The target is endoribonuclease YbeY from unclassified Candidatus Dependentiae.

Target sequence: MIFIKNSQKKIKIDINKIEQKLQKLLNFLKMKDFDVSLWFTTDTTIRKFNKKYRKKDKATDILSFPYHVHLKPGQKIEIKTEEDNNLGDIIISLKFVKKHSELDGVDFNLYINILLVHGIAHLLGYDHETDSDFKVMQKFEKSLLSEICGKN

Starting nanobody, numbered sequentially along the chain: QVQLVESGGGLVQAGGSLRLSCAASGFTSSIIAAAWYRQAPGKEREWVAAIYILVDETRYADSVKGRFTISRDNAKNTVYLQMNSLKPEDTAVYYCNVGRWGGRDIREDYWGQGTQVTVSA

Predicted starting complex, target first:
């Protein structure tokens, strides 16, 4: 189930479309019954989380908090309890995304789609610490992105 | 750790061409986007062109569309700006910007020091 919280009011976003996109990603991954939490928030709030949990006192576009912290890319999730259906939490600062989309000349909605895919990949144990890890993650992200950005 | 080195600027006559390069050194993984900006004397810095790495999507400011081309060479970790049909109003300091996700998804933005482009009438 997709749970979306929107605690900022300055940047318009279509919550129903975001929910549909996330559910489409889960369906494609054959994980339709898993839960994902997404929080659209401000630079101030994401900065506080970044400081508390990552020891970086600055805003960013996205933070991801996997429920399955030892999961490796491509590994099947073992469901032992109902809580194991949880993939975790994704936090996005819409102000940060809007500012950087304008600075970079990139479409805001495309940037959001890239962040949704990036967040899901992190919840599934992908990372980008080495060049090899990055290439594996990028291939996975491209496949997901084609599901929500593509001309079917 | 990431350093951006711009090159290829200079003096050129109107109608001429230049190719700017932005070479990144250090870690090259997790680059989200690269962009070129310019700042003319007495003006605000303005966006010129961008490439979004994951989708290979390029975008251009209206003032340069059809004349400028952004591209990249992943093997050389370099972003290019091909500037054709140059006009005096293209005279500016050109800056490279690279955005990436660092450790634990911290968005990091890097700027070069700039390269001067001067287009004479």
């Amino acid at each position: 189930m997709i749970f979306i919280k929107n605690s900022q009011k300055k940047i318009k976003i279509d919550i129903n479309k975001i929910e549909q996109k996330l559910q489409k990603l889960l369906n494609f991954l054959k994980m339709k019954d898993f839960d994902v939490s997404l929080w659209f928030t401000t630079d101030t709030t994401i900065r506080k989380f970044n400081k508390k949990y990552r020891k970086k006192d600055k805003a960013t576009d996205i933070l991801s908090f996997p429920y399955h912290v030892h999961l490796k890319p491509g590994q099947k999730i073992e469901i032992k309890t109902e809580e194991d259906n949880n993939l975790g939490d994704i936090i996005i600062s819409l102000k940060f995304v809007k500012k950087h989309s304008e600075l970079d000349g990139v479409d805001f909605n495309l940037y959001i789609n890239i962040l949704l895919v990036h967040g899901i990949a992190h919840l599934l144990g992908y990372d980008h610490e080495t060049d090899s890890d990055f290439k594996v993650m990028q291939k996975f992200e491209k496949s997901l992105l084609s599901e929500i950005c593509g001309k079917n | 750790q990431v350093q951006l080195v711009e090159s290829g600027g200079g003096l050129v006559q109107a109608g001429g061409s230049l190719r700017l390069s932005c070479a990144a050194s250090g870690f090259t993984s997790s680059i989200i986007a690269a962009a070129w900006y310019r700042q003319a004397p007495g003006k605000e810095r303005e966006w010129v062109a961008a490439i979004y790495i994951l989708v290979d999507e390029t975008r251009y400011a209206d003032s340069v569309k059809g004349r400028f081309t952004i591209s990249r060479d992943n093997a050389k970790n370099t972003v290019y700006l091909q500037m054709n049909s140059l006009k005096p109003e293209d005279t500016a300091v050109y800056y490279c910007n690279v955005g990436r996700w660092g450790g634990r998804d911290i968005r990091e933005d890097y700027w070069g020091q700039g390269t001067q482009v001067t287009v004479s009438a």

Every structure and binding change here is a computer prediction, and none has been measured.

Can we order D105Y with I106T, both in CDR3, without worrying about losing binding? No, predicted binding drops. The binder's Asp105 hydrogen-bonds to the target's His118, His122 and His128, while its Ile106 rests against the target's Lys56 and Lys58. The variant has no reliable pose. A bulky tyrosine may fit poorly among those histidines, though either swap could be responsible. The starting design remains our template.

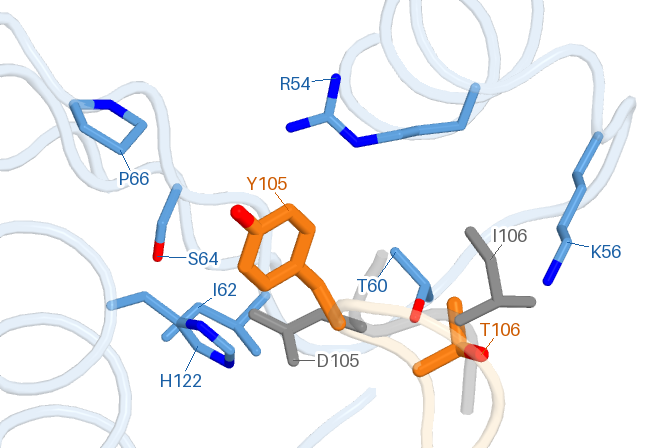
D105Y and I106T near target Arg54, Lys56 and His122, with old side chains gray, new ones orange and target residues blue. Dashes in these pictures mark polar contacts in a single prediction; a bond that most other predictions lack is treated as absent in the text.

Does a variant with A33H in CDR1 and V55F in CDR2 retain, exceed or fall short of the template's binding? It is predicted to fall short. The binder's Ala33 has no consistent contact, but its Val55 nestles against the target's Leu110 and Leu145. Both swaps add bulk, so crowding is plausible, although the variant cannot be placed with confidence.

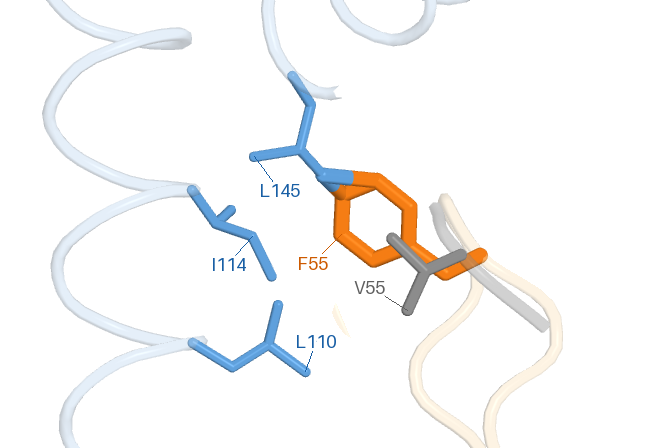
V55F beside target Leu110, Ile114 and Leu145.

With I53P and V55A in CDR2, does the binder become less sticky? No, it is predicted to become stickier. Position 53 only grazes the target, at Gln138 before and Lys142 after. The smaller Ala55 keeps the target's Leu110 but lets go of Leu145. Contacts do not explain the gain; perhaps proline steadies the loop or alanine eases its fit. Both swaps enter the template.

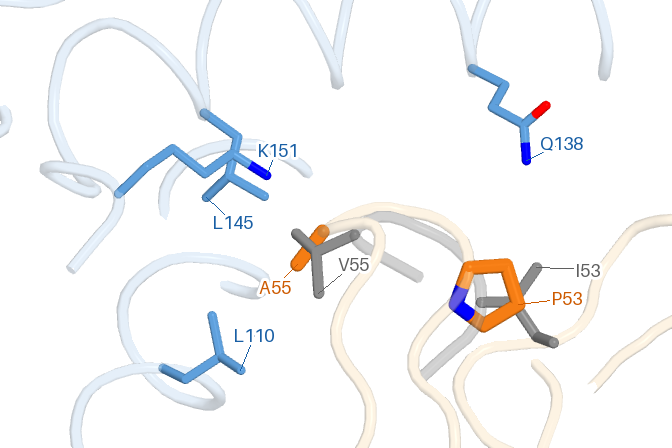
V55A and I53P near target Leu110, Gln138 and Leu145.

Say we engineer L54W and R59L into CDR2 and I106Q into CDR3. Gain, loss or no real change? A large predicted loss. The binder's Leu54 sits among the target's Ile114, Glu141, Lys142 and Leu145, where tryptophan may be too big. Its Arg59 only brushes the target, and its Ile106 leans on the target's Arg54 and Lys56. With three swaps and no dependable pose, we cannot assign blame.

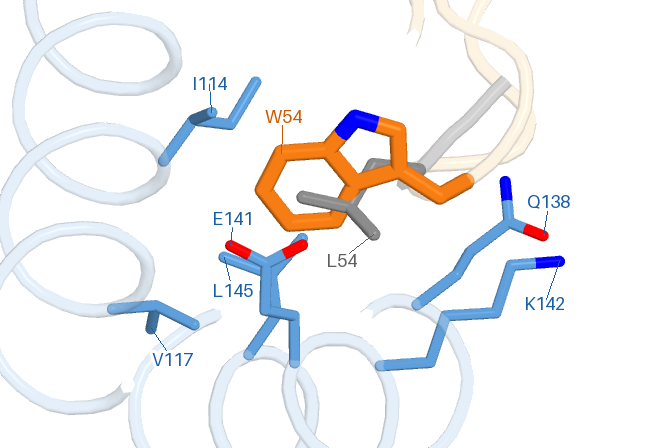
L54W among target Ile114, Glu141, Lys142 and Leu145.

Do W101H, R104Q and R107N, all in CDR3, weaken binding? Yes, sharply, the prediction says. The binder's Trp101 hydrogen-bonds to the target's Asp61 and covers Ile62, Leu115 and His118. Its Arg104 lies against the target's Arg54, and its Arg107 forms salt bridges with the target's Asp61 and Asp104. No convincing pose emerges, plausibly because the swaps shrink a broad ring and remove those bridges together.

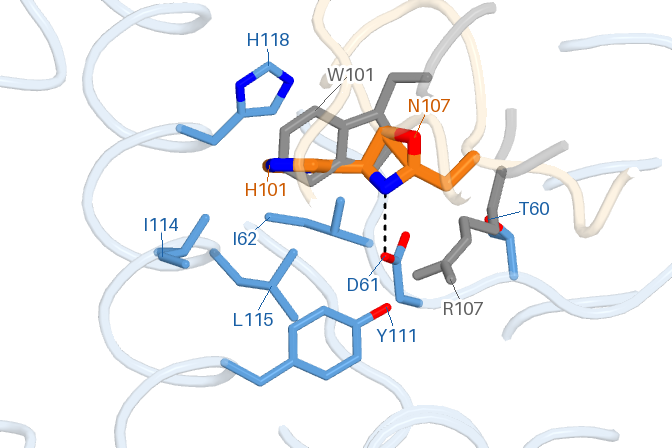
R107N and W101H near target Asp61, Tyr111, Leu115 and His118.

If D56S in CDR2 and D105N and R107K in CDR3 were adopted, would they be worth keeping? No, predicted binding declines steeply. Serine removes the charge that pairs the binder's Asp56 with the target's Lys142, and asparagine neutralizes the binder's Asp105 beside the target histidines. Lysine keeps the charge of the binder's Arg107 but offers fewer hydrogen bonds. The pose is uncertain, so any of these modest changes could matter.

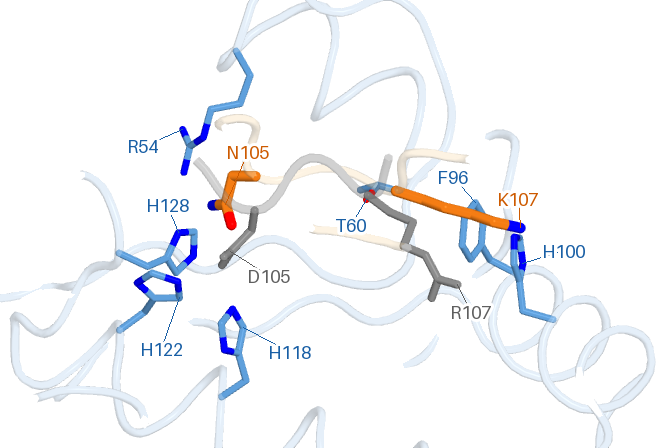
R107K and D105N, overlaid on the template's pose, near target Thr60, Phe96, His118 and His122.

Can we safely order I106N in CDR3? Yes, binding should improve, according to the prediction. Isoleucine merely rests on the target's Arg54 and Lys56, whereas asparagine keeps Lys56 and adds a hydrogen bond to the target's Asn50. A small amide seems to suit this polar patch, even though the binder's Arg107 loses its bridge to the target's Asp61. The swap joins the template.

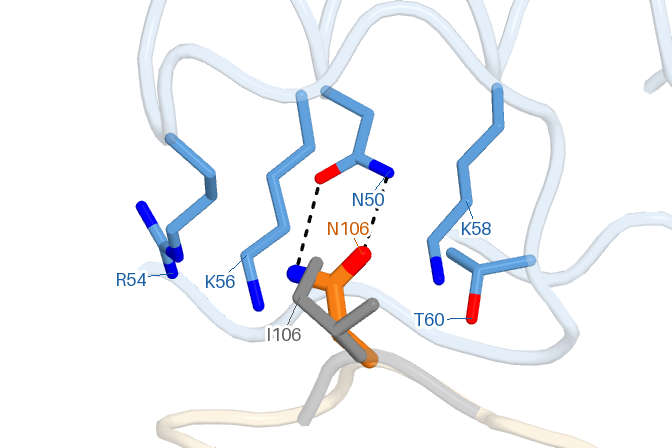
I106N near target Asn50, Arg54 and Lys56.

How does a CDR1 variant with S29G, S30G and A33L compare with the template? Its predicted binding exceeds the template's. The two glycines only skim the target around Phe134, and the firmer contact that the binder's Ser30 made there is gone. Leu33, however, packs against the target's Asp104, which alanine hardly reached. That added surface may help, but no swap is tested alone. We carry all three forward.

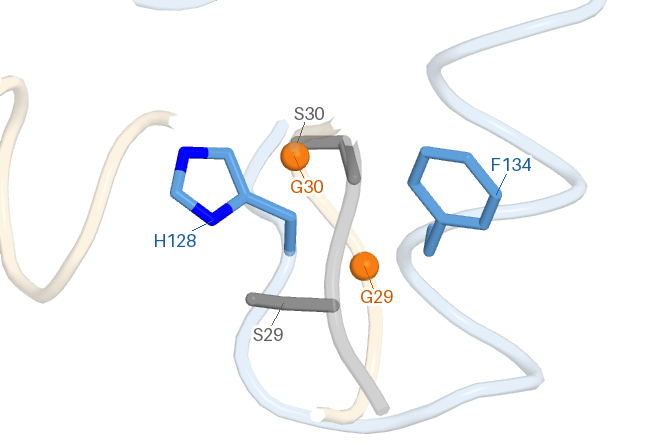
S30G and S29G near target His128 and Phe134.

With D56I in CDR2 and R104M in CDR3, does the binder lose stickiness? Yes, a great deal in the prediction. The binder's Met104 still lies on the target's Arg54 and adds a backbone hydrogen bond, but its Ile56 cannot keep aspartate's salt bridge to the target's Lys142. That lost charge pair is a likely cause, though not an isolated one, and a new bridge from the binder's Glu108 to the target's Lys56 does not rescue the variant.

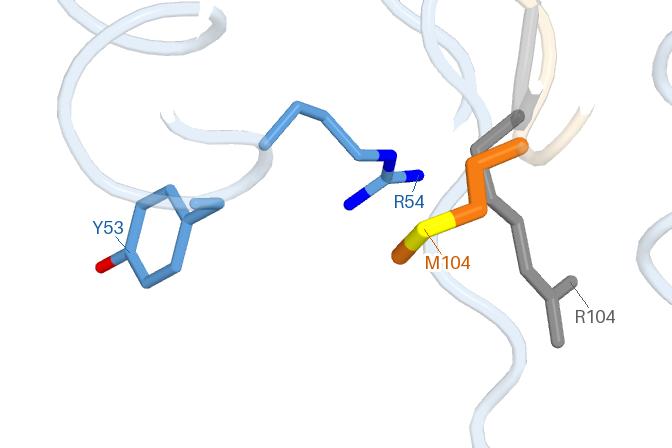
R104M beside target Tyr53 and Arg54.

Suppose we put W101R into CDR3. Gain, loss or neither? A predicted loss. Arginine turns tryptophan's hydrogen bond with the target's Asp61 into a salt bridge and still meets His118, but it abandons Ile62, Ile114 and Leu115. Covering that hydrophobic patch appears to be worth more than the added charge pair.

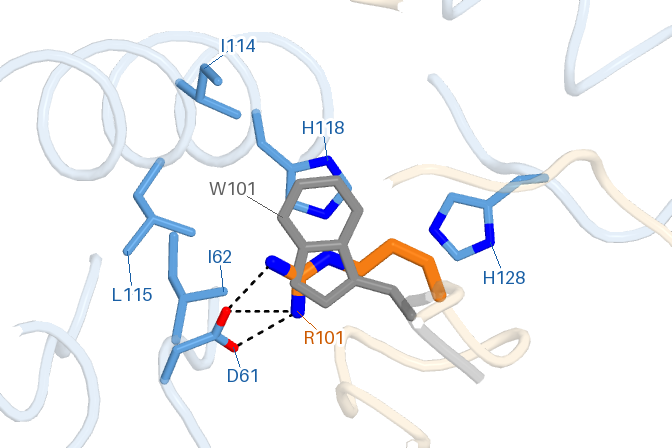
W101R near target Asp61, Ile114, Leu115 and His118.

Do Y52V and P53M in CDR2 weaken binding? No, predicted binding looks about the same. The binder's Tyr52 hydrogen-bonds to the target backbone at Asp104 and Val106. Valine gives up those bonds but packs against the target's Val106 and Leu110, while methionine, like proline, scarcely reaches the target. The changes may offset one another, and the template stands.

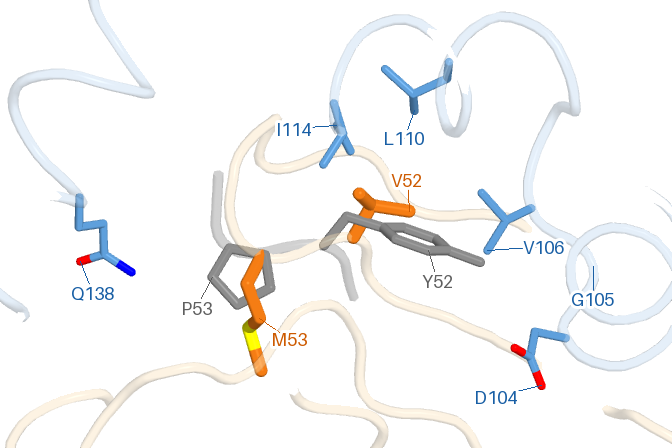
Y52V and P53M near target Asp104, Val106, Leu110 and Gln138.

Would Y52I, also in CDR2, be worth keeping? Yes, predicted binding improves. Isoleucine likewise forfeits tyrosine's backbone hydrogen bonds, keeps the packing on the target's Val106 and gains nothing new. The contacts leave the improvement unexplained, although a compact hydrophobic side chain may simply sit more comfortably here. It goes into the template.

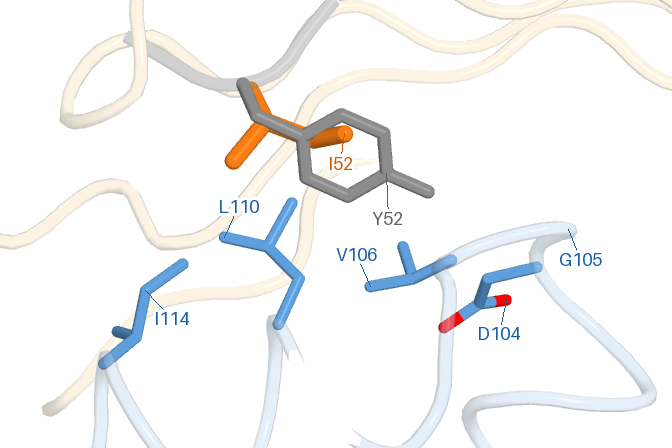
Y52I near target Asp104, Val106 and Leu110.

Can we order G99A with G102E in CDR3 without risking binding? Yes, binding is expected to improve. Ala99 makes no lasting contact, and Glu102 only brushes the target's Lys56 and His128. The neighbors change more: the binder's Arg104 leaves the like-charged Arg54 of the target to pack on His122, and the binder's backbone gains hydrogen bonds to the target's His118 and His128. Replacing two flexible glycines may favor a better loop shape. Both swaps are kept.

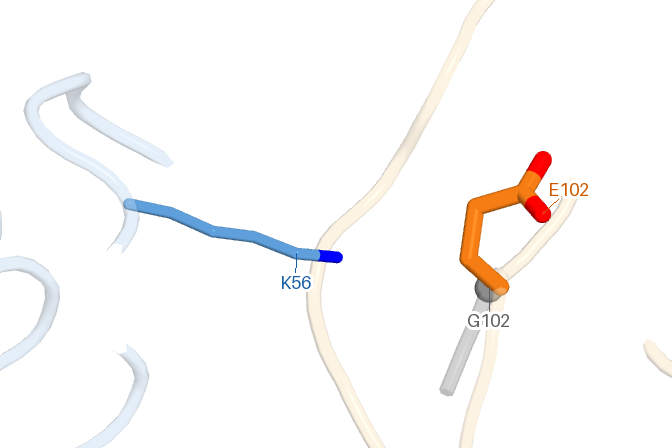
G102E beside target Lys56.

Does L54W, now alone in CDR2, retain, exceed or fall short of the template's binding? It falls short in the prediction. Leucine here contacts the target's Glu141, while tryptophan spreads across Ile114, Val117, His118, Glu141 and Leu145. The wider contact does not account for a loss. The ring may strain the fit, which would also agree with the earlier variant carrying it.

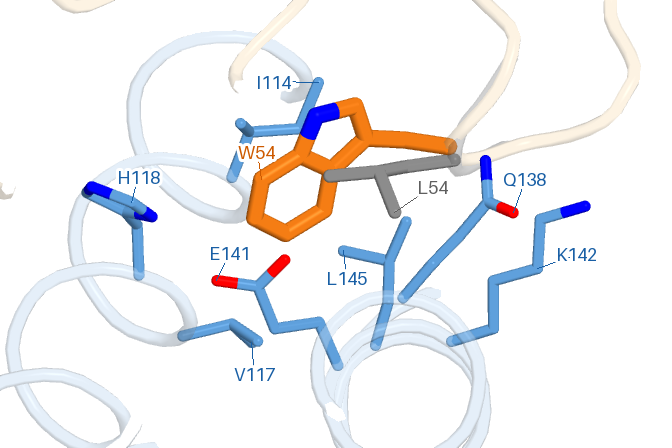
L54W among target Ile114, Val117, His118, Glu141 and Leu145.

With G29A in CDR1 and D109R in CDR3, does the binder become less sticky? Yes, it is predicted to be far less so. Locally both look helpful: Ala29 packs on the target's Phe134, and Arg109 replaces a repulsion from the target's Asp104 with a salt bridge. But the binder's Arg104 loses the target's His118 and His122 and returns toward Arg54, and its Leu33 slips off the target's Val106. These wider shifts may outweigh the local gains.

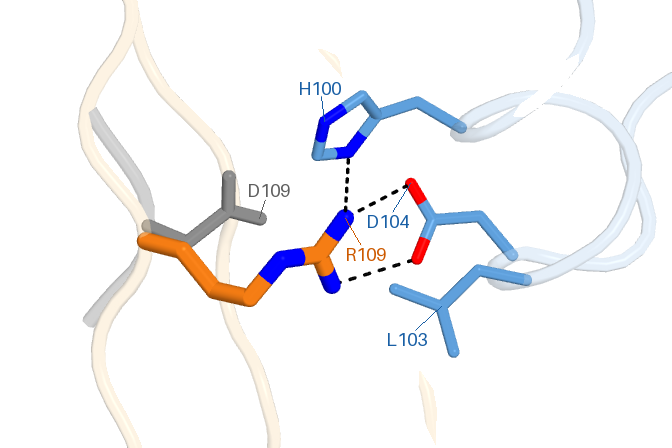
D109R near target His100, Leu103 and Asp104.

The best design is therefore the template carrying S29G, S30G, A33L, Y52I, I53P, V55A, G99A, G102E and I106N, predicted with a confident interface to bind far better than the start.

Final sequence: QVQLVESGGGLVQAGGSLRLSCAASGFTGGIILAAWYRQAPGKEREWVAAIIPLADETRYADSVKGRFTISRDNAKNTVYLQMNSLKPEDTAVYYCNVARWEGRDNREDYWGQGTQVTVSA

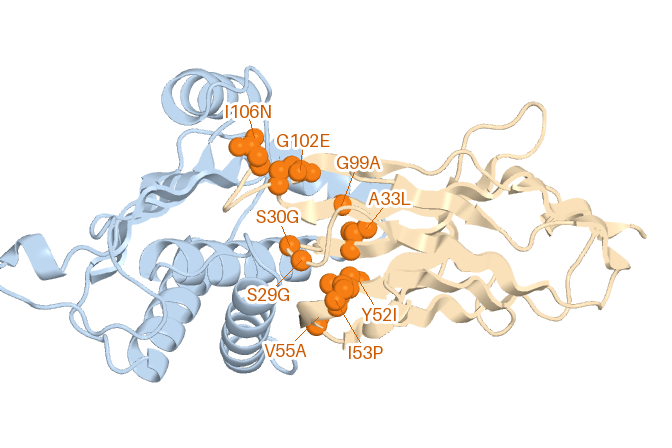
The final complex, with the target pale blue, the binder pale orange and side chains that differ from the start as orange spheres.

So what does this target want? The predictions favor an interface led by CDR3, with a broad aromatic Trp101 over the target's Ile114, Leu115 and His118, and a small polar Asn106 reaching the target's Asn50. They also favor keeping the binder's charged partners, though these were changed only in combinations: Asp56 for the target's Lys142, Arg107 for its Asp104, and Arg104 and Asp105, which end up paired with its Asp127 and Arg54, respectively.

Around the target's Asp104, Val106 and Leu110, the favored binder side chains are modest and hydrophobic: Leu33, Ile52 and Ala55, supported by framework Tyr37 and Trp47. The predictions argue against tryptophan at binder position 54, probably against bulk at 55 and 105, and against chasing a salt bridge at the cost of hydrophobic packing or the fit of CDR3.